Engineer: The target is a bacterial DUF1905 domain-containing protein: MKKYKVTGKIKRFPGKGGWFYVELNKKMSEVLRPLVKNRWPALLAASFTLNQTSWKSSIMPIKEGPLFIALPAKIRKCEQLEEGQKVNIEFLLSDNRIF

The starting binder is a nanobody, numbered sequentially rather than by an antibody scheme: QVQLQESGGGLVQAGESLRLSCAASGGTFGNSQMGWFRQAPGKEREFVASILGITGYTYAMDFVKGRFTISRDNSKNTLYLQMNSLKPEDTAVYYCAALPLFPSADDLNGNVYWGQGTQVTVSS

A model of the two together, with the target as the first chain:
Amino acid sequence: MKKYKVTGKIKRFPGKGGWFYVELNKKMSEVLRPLVKNRWPALLAASFTLNQTSWKSSIMPIKEGPLFIALPAKIRKCEQLEEGQKVNIEFLLSDNRIF
Amino acid sequence: QVQLQESGGGLVQAGESLRLSCAASGGTFGNSQMGWFRQAPGKEREFVASILGITGYTYAMDFVKGRFTISRDNSKNTLYLQMNSLKPEDTAVYYCAALPLFPSADDLNGNVYWGQGTQVTVSS
């Protein structure tokens, strides 16, 4: 089972209630994009680990941009994360289909 | 709970256009992934196009690519499907679907919510 590693700065989508997220780099995004593109739902399920905290969620696409990982409020509070902070995230792909 | 109501279907001639609407109400509509499906008589329901609410990412299946455009108006909680250059093969009941998304720590929790459908009939 392959483990992936992402390093990036925490960003926030604009607008009220915008999600906090980290982008995958260009190389990793292109490697994983075929697993997300052209499907319903357009999501790639994974288990993420940041420091001592793990959670399940999805890798998601941005129009003409990199894939990204959302950072839930629970994780941000537990790890004291803020926008602009550089973080390291490990993840394992999973099959988490919700239909 | 989310409720979806499609409208805008009808009878048109080949080559004409229609715009379908899907109004959402009755709960957290959030950053849902939304989509359009269709079911022709005697066929299984098939995926047509989707939009991911948080990013605006869209995708349409090849059989409608270039002719159908999915979009959303967040201020009206309404999803659209603009259907141009309609063909008799596009005749079907069109369904709106929503999959609410939550960046939760433990689960992706979302049931797909469906509308009741709107009939599109394209005559030759």
């Amino acid at each position: 089972m392959k483990k992936y590693k992402v390093t990036g700065k925490i960003k926030r989508f604009p607008g009220k209630g915008g999600w906090f997220y980290v982008e995958l780099n260009k190389k990793m995004s292109e490697v994983l994009r075929p697993l997300v593109k052209n499907r319903w739902p357009a999501l790639l399920a994974a288990s993420f680990t940041l420091n001592q905290t793990s959670w399940k969620s999805s890798i998601m696409p941005i129009k003409e941009g990199p894939l990204f990982i959302a950072l839930p409020a629970k994780i941000r509070k537990c790890e004291q994360l803020e926008e602009g902070q550089k973080v390291n995230i490990e993840f394992l792909l999973s099959d988490n289909r919700i239909f | 709970q989310v409720q979806l109501q499609e409208s805008g279907g009808g009878l048109v001639q080949a080559g004409e256009s229609l715009r379908l609407s899907c109004a959402a109400s009755g709960g957290t509509f959030g950053n849902s992934q939304m989509g359009w499906f269709r079911q022709a008589p005697g066929k299984e329901r098939e995926f047509v196009a989707s939009i991911l609410g948080i990013t605006g990412y869209t995708y349409a299946m090849d059989f409608v690519k270039g002719r159908f455009t999915i979009s959303r108006d967040n201020s009206k909680n309404t999803l659209y499907l603009q259907m141009n250059s309609l063909k008799p093969e596009d005749t079907a009941v069109y369904y709106c679907a929503a999959l609410p998304l939550f960046p939760s720590a433990d689960d992706l929790n979302g049931n797909v919510y469906w509308g009741q459908g709107t009939q599109v009939t394209v005559s030759s």

Where does it sit?

Analyst: Every structure and binding verdict here comes from prediction, not measurement. The target's Trp40 lies against binder Gln33, Phe37, Phe47, Ser50, Ala97 and Leu99. Target Trp19, on another loop, meets all three of the binder's CDR loops, and CDR2 also covers target Phe13, Pro61, Ile62 and Phe68.

Engineer: The first candidate is Leu52Ile in CDR2, where the leucine rests on target Pro61. What happens?

Analyst: It is a predicted gain and becomes the baseline. Isoleucine keeps the proline contact, while binder Gln33 stops packing against target Ala42. The contacts don't explain the improvement.

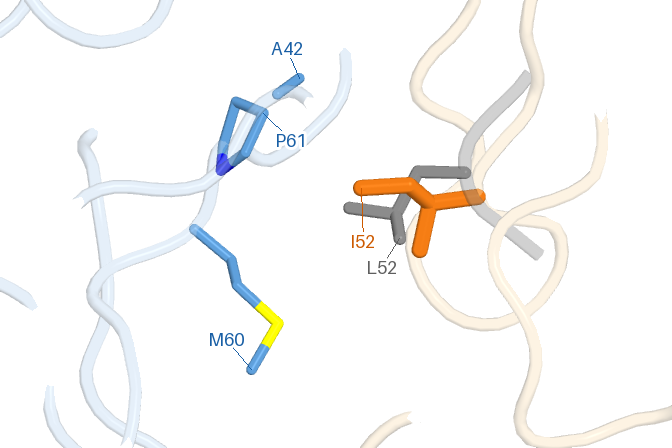
Leu52Ile is shown with the old side chain gray, the new one orange, and target Ala42, Met60 and Pro61 blue. These views use one predicted model apiece and draw its polar contacts as dashes; some don't hold up in repeat predictions, and the text doesn't count them.

Engineer: What about Tyr57Met with Tyr59Met? In CDR2, Tyr57 touches target Ala42 and Pro61, and Tyr59 touches target Asn38.

Analyst: Predicted binding is far weaker, and no reliable pose emerges. The flat rings may provide support that flexible methionines cannot, but the two edits can't be separated.

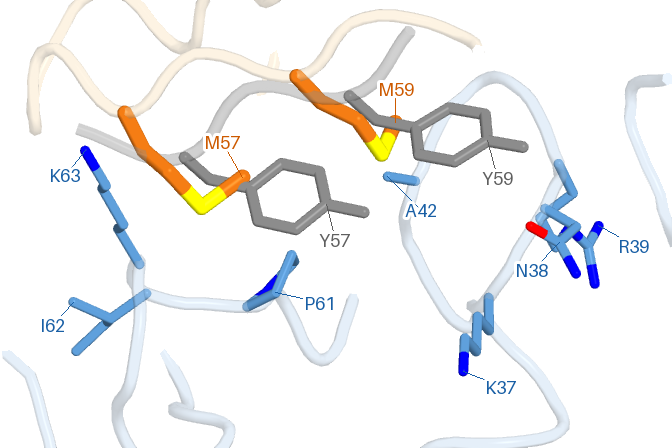
Tyr57Met and Tyr59Met appear with target Asn38, Ala42 and Pro61.

Engineer: Gly30 in CDR1 has no consistent target contact. How does Gly30Arg fare?

Analyst: Predicted binding is about the same, so the baseline stands. Arginine hydrogen-bonds to the backbone of target Lys16, perhaps earning too little to offset restraining a long side chain.

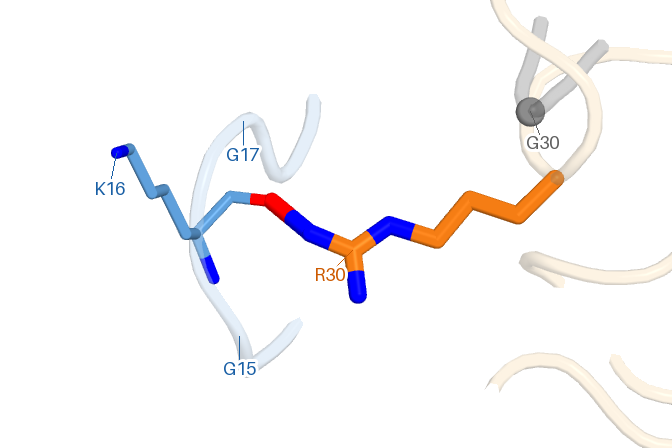
Gly30Arg is drawn with target Gly15, Lys16 and Gly17.

Engineer: And Leu108Phe in CDR3? The leucine grazes target Lys56, Ser57 and Ser58.

Analyst: It is predicted to bind about as well and isn't kept. The ring lies against target Ala45, Lys56 and Ser57, while binder Gln33 and Tyr57 pick up target Ala42 and Lys37, respectively. More contact need not mean stronger predicted binding.

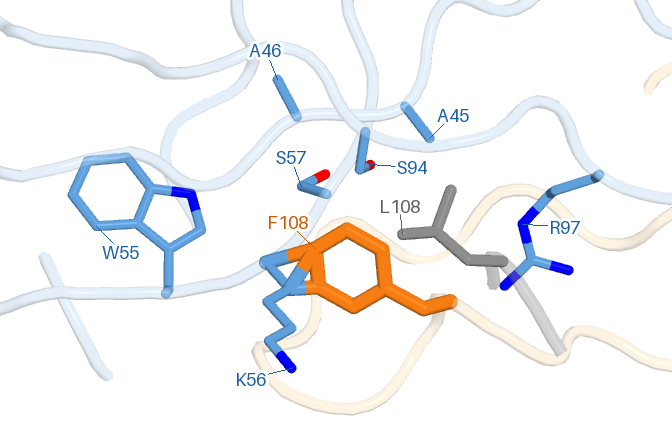
Leu108Phe is shown with target Ala45, Lys56 and Ser57.

Engineer: Gly35 in CDR1 just brushes target Trp40. What does Gly35Ser do?

Analyst: That is a predicted loss. Serine also only brushes the tryptophan, and binder Ala97 loses its contact with it, although binder Tyr59 gains a hydrogen bond to the backbone of target Asn38. Even a small side chain may disturb the pocket around the ring.

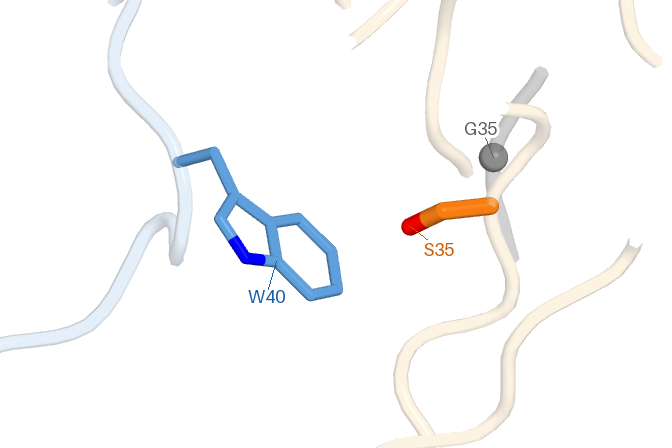
Gly35Ser appears with target Trp40.

Engineer: Take Leu101Ile in CDR3, where leucine contacts target Trp19 and Leu43.

Analyst: Predicted binding hardly changes, so leucine stays. Isoleucine holds on to target Trp19 and exchanges target Leu43 for Met60, plausibly an even trade of hydrophobic contacts.

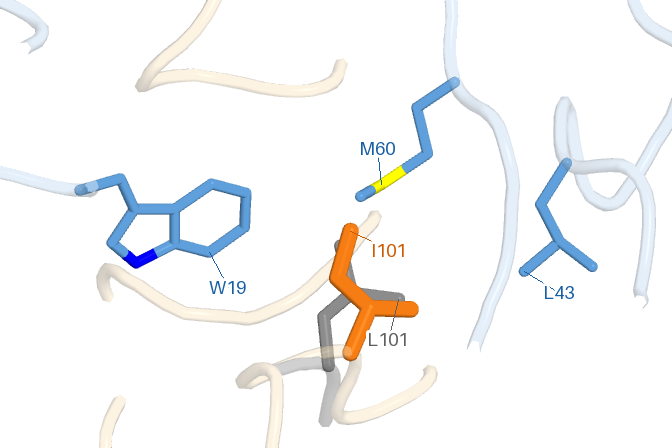
Leu101Ile is drawn with target Trp19, Leu43 and Met60.

Engineer: Suppose Gly35Pro comes with Tyr57Glu. The glycine skims target Trp40, and the tyrosine leans on target Ala42 and Pro61.

Analyst: The predicted loss is large, with no dependable placement of the binder. Proline could distort the backbone, and glutamate puts a charge by a nonpolar patch. Either or both may be responsible.

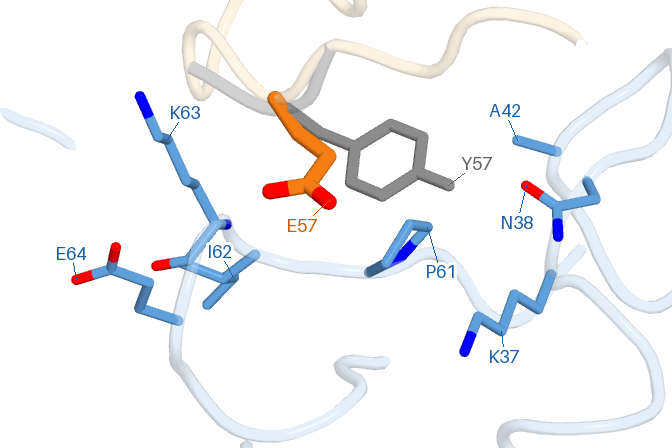
Tyr57Glu is shown with target Ala42, Pro61 and Ile62.

Engineer: Leu101Gly removes the side chain touching target Trp19 and Leu43. What follows?

Analyst: This candidate is predicted to bind much like the baseline, which stays. Glycine makes no lasting target contact, and binder Gln33 regains its packing on target Ala42. Together with the isoleucine result, this suggests the side chain at 101 contributes little.

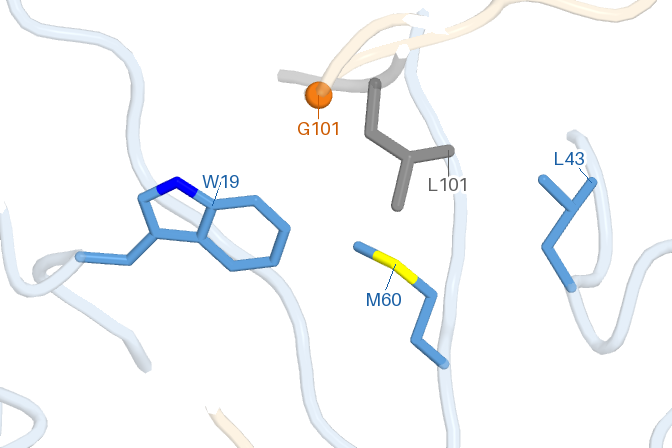
Leu101Gly appears with target Trp19, Leu43 and Met60.

Engineer: How about Gln33Ala in CDR1? Glutamine sits against target Trp40 and Pro41 and hydrogen-bonds to the backbone of target Ala42.

Analyst: Predicted binding is roughly level, and the edit isn't adopted. Alanine loses the bond and scarcely reaches either ring. New contacts may compensate: the backbone of binder Met34 bonds to target Trp40, and binder Phe47 and Tyr59 reach target Arg39 and Lys37, respectively.

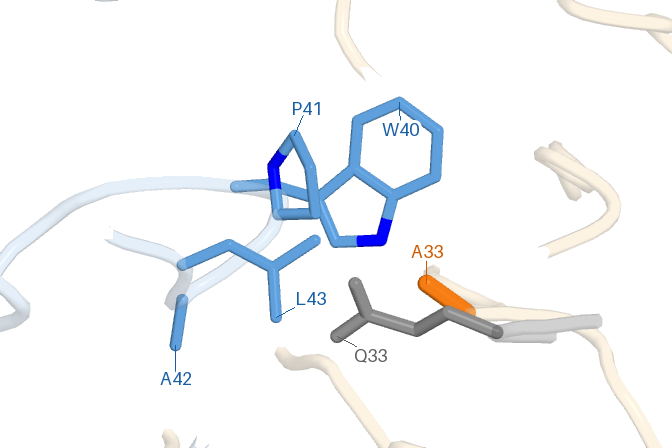
Gln33Ala is drawn with target Trp40, Pro41 and Ala42.

Engineer: Consider Met34Asp with Tyr59Arg. The CDR1 methionine lightly touches target Trp40, and the tyrosine rests on target Asn38.

Analyst: The pair is predicted to bind worse. Aspartate stays marginal to the tryptophan, while arginine hydrogen-bonds to target Asn38 but lies against the positive target Lys37. Charge repulsion could hurt, as could an aspartate where nanobodies usually bury a hydrophobic residue.

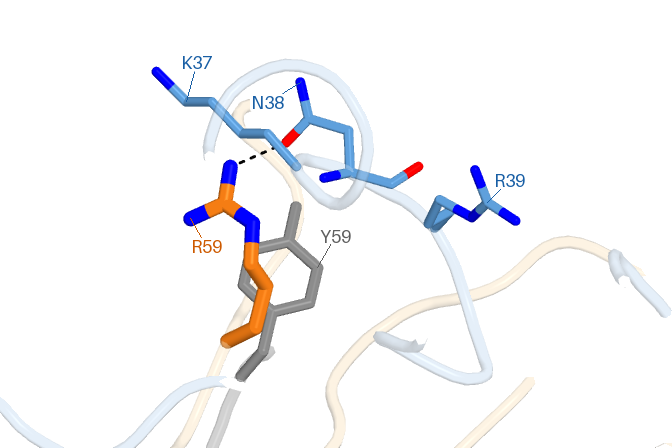
Tyr59Arg is shown with target Lys37, Asn38 and Arg39.

Engineer: Phe102 in CDR3 makes glancing contact with target Pro72. What of Phe102Asp?

Analyst: There is no clear predicted gain or loss, so the baseline holds. Aspartate finds no steady partner on the target, and the ring it replaces probably adds little.

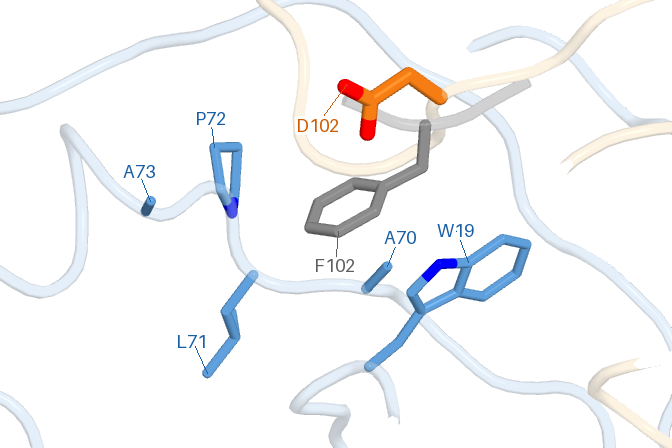
Phe102Asp appears with target Trp19, Leu71 and Pro72.

Engineer: Next is Thr55Tyr in CDR2. Threonine touches target Phe13 and Phe68 and hydrogen-bonds to the backbone of target Pro61, while its own backbone bonds to that of target Lys63.

Analyst: It is predicted to bind far worse, and the complex has no trustworthy pose. A bulky ring probably cannot fit where the two backbones come so close.

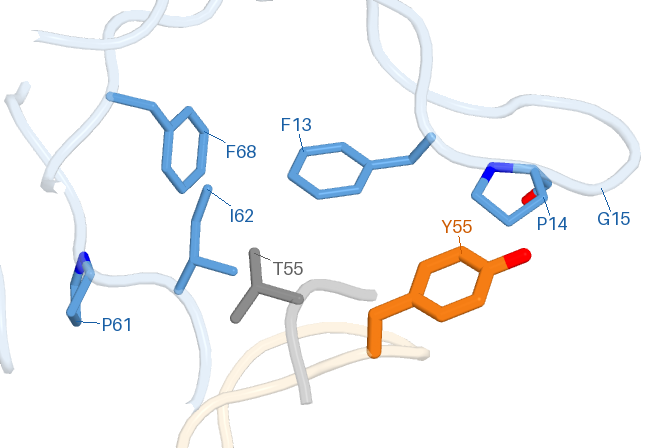
Thr55Tyr is laid onto the earlier design's pose, with target Phe13, Pro61 and Phe68.

Engineer: And Gly35Arg with Tyr59Arg? The old residues graze target Trp40 and contact target Asn38, respectively.

Analyst: A large predicted loss results, without a credible bound arrangement. Tyr59Arg also appears in a milder loss, so crowding at binder position 35 is a reasonable suspect, but neither edit is isolated.

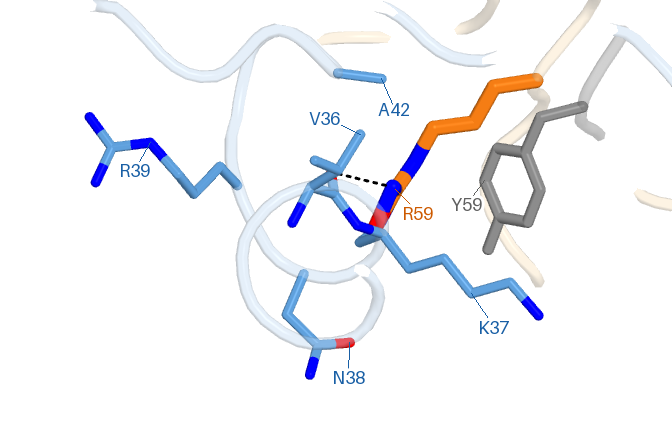
Tyr59Arg is drawn with target Lys37, Asn38 and Arg39.

Engineer: What does Thr55Arg do, replacing the threonine that contacts target Phe13 and Phe68 and bonds to target Pro61 and Lys63?

Analyst: Predicted binding is much weaker, with no settled pose to inspect. Arginine and tyrosine differ chemically but are both large, which suggests a size limit.

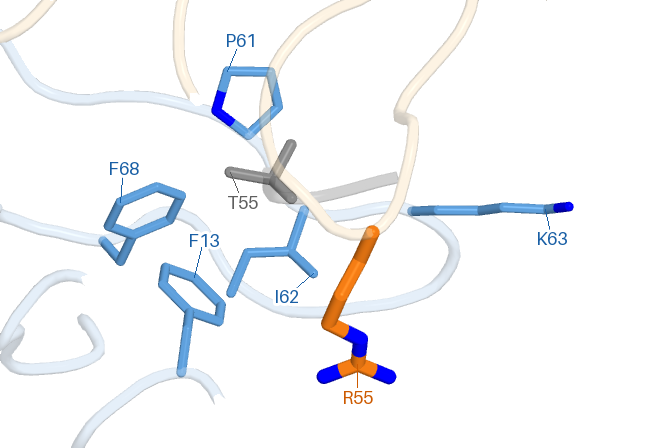
Thr55Arg is shown with target Phe13, Pro61, Lys63 and Phe68.

Engineer: Another candidate joins Gly35Val and Phe102Tyr. The glycine only skims target Trp40, as the phenylalanine does target Pro72.

Analyst: It comes out as a predicted loss. Valine presses on target Trp40. Tyrosine contacts target Trp19, Ala70, Leu71 and Pro72, and hydrogen-bonds to target Arg76 and the Leu71 backbone. But the pose shifts: binder Gln33 and Ser50 come off target Trp40, and the glutamine loses its bond to target Ala42. That disruption may outweigh the additions, though it can't be assigned to one edit.

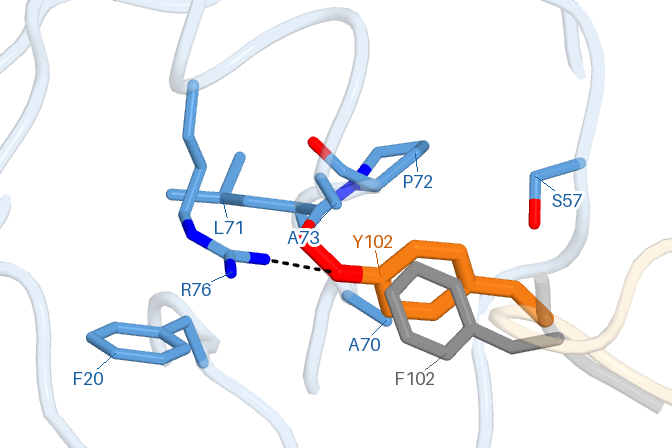
Phe102Tyr appears with target Ala70, Leu71, Pro72 and Arg76.

Engineer: How does Thr55Ser fare? Again, threonine sits against target Phe13 and Phe68 and bonds to target Pro61 and Lys63.

Analyst: Predicted binding is stronger, and the baseline now carries Leu52Ile and Thr55Ser. Serine preserves those contacts and hydrogen bonds and also meets target Ile62. Dropping a methyl while keeping the hydroxyl probably eases a tight fit.

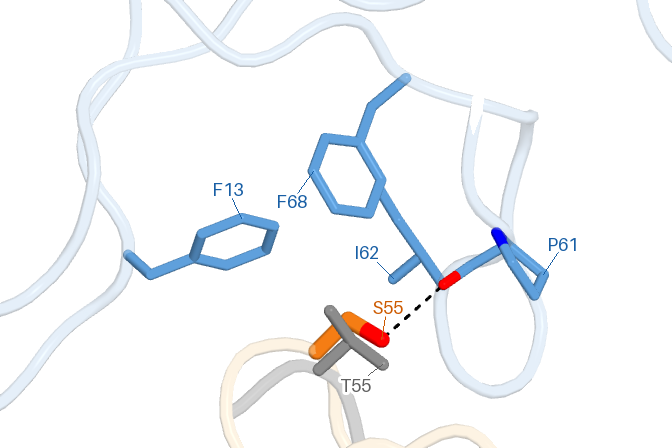
Thr55Ser is drawn with target Phe13, Pro61, Ile62 and Phe68.

Engineer: What about Ile52Leu with Gly110Tyr? Isoleucine rests on target Pro61, and the CDR3 glycine has no regular target contact.

Analyst: The pair is predicted to bind better, and both edits enter the baseline. The restored leucine now meets target Met60 and Phe68. Tyrosine lies against target Leu43 and hydrogen-bonds to target Ser58, and binder Leu108 settles onto target Lys56. The tyrosine may extend the interface and the leucine may fit better in this setting, but their shares are unknown.

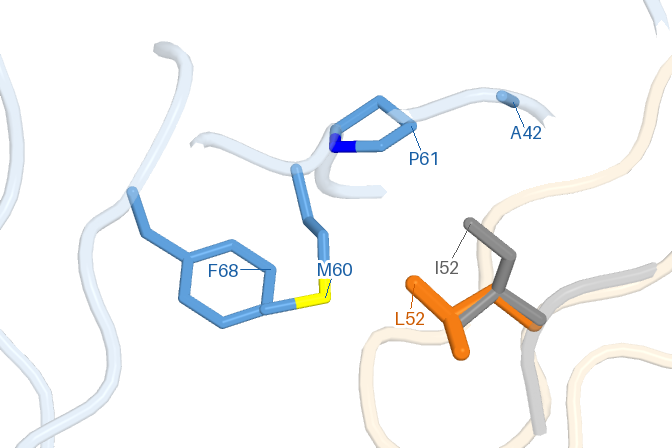
Ile52Leu is shown with target Met60, Pro61 and Phe68.

Engineer: Asp106 in CDR3 makes no persistent target contact. What happens with Asp106Thr?

Analyst: Predicted binding is weaker, so aspartate stays. Threonine grazes target Lys56 and Ser57. Binder Asn31 loses a hydrogen bond to target Trp19, binder Leu108 leaves target Lys56, and binder Leu52 trades target Phe68 for Pro61, although binder Leu101 gains target Leu43. Aspartate may help shape the loop.

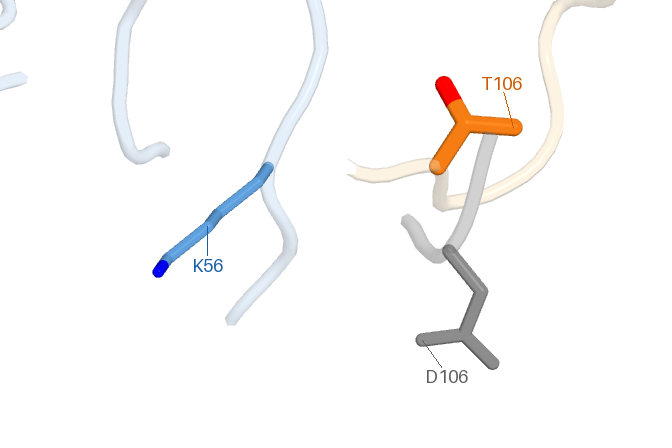
Asp106Thr appears with target Lys56.

Engineer: Which design is best overall?

Analyst: It carries Thr55Ser and Gly110Tyr, with position 52 back at leucine. It is predicted to bind far better than the start, with moderate confidence in the modelled interface. Its sequence is: QVQLQESGGGLVQAGESLRLSCAASGGTFGNSQMGWFRQAPGKEREFVASILGISGYTYAMDFVKGRFTISRDNSKNTLYLQMNSLKPEDTAVYYCAALPLFPSADDLNYNVYWGQGTQVTVSS

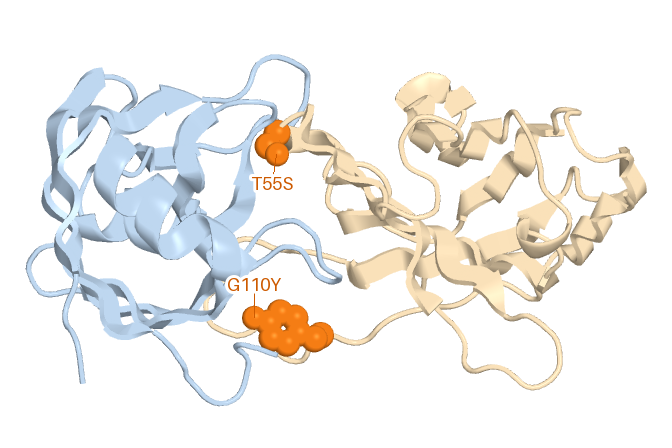
The whole final complex shows the target in pale blue, the binder in pale orange, and side chains that differ from the start as orange spheres.

Engineer: So what does this target want from a binder?

Analyst: The predictions favor a largely hydrophobic pocket for target Trp40, lined by binder Phe37, Phe47, Ser50, Ala97, Leu99 and Val112, with Gly35 apparently leaving room. Binder Asn31, Ile54 and Pro103 help cover target Trp19. At binder position 55 they favor a small hydroxyl side chain that bonds to the target backbone, serine over threonine. They also favor binder Leu52 and Tyr110 as a pair, supplying hydrophobic contact and a hydrogen bond to target Ser58.

On the binder, they argue against bulk at 55, replacing Gly35, and threonine in place of Asp106. Keeping the tyrosines at 57 and 59 looks prudent, though that evidence comes only from paired edits. Positions 30, 33, 101, 102 and 108 tolerate the single edits tried without a predicted gain, and extra contacts seem worth little if the fit around target Trp40 suffers.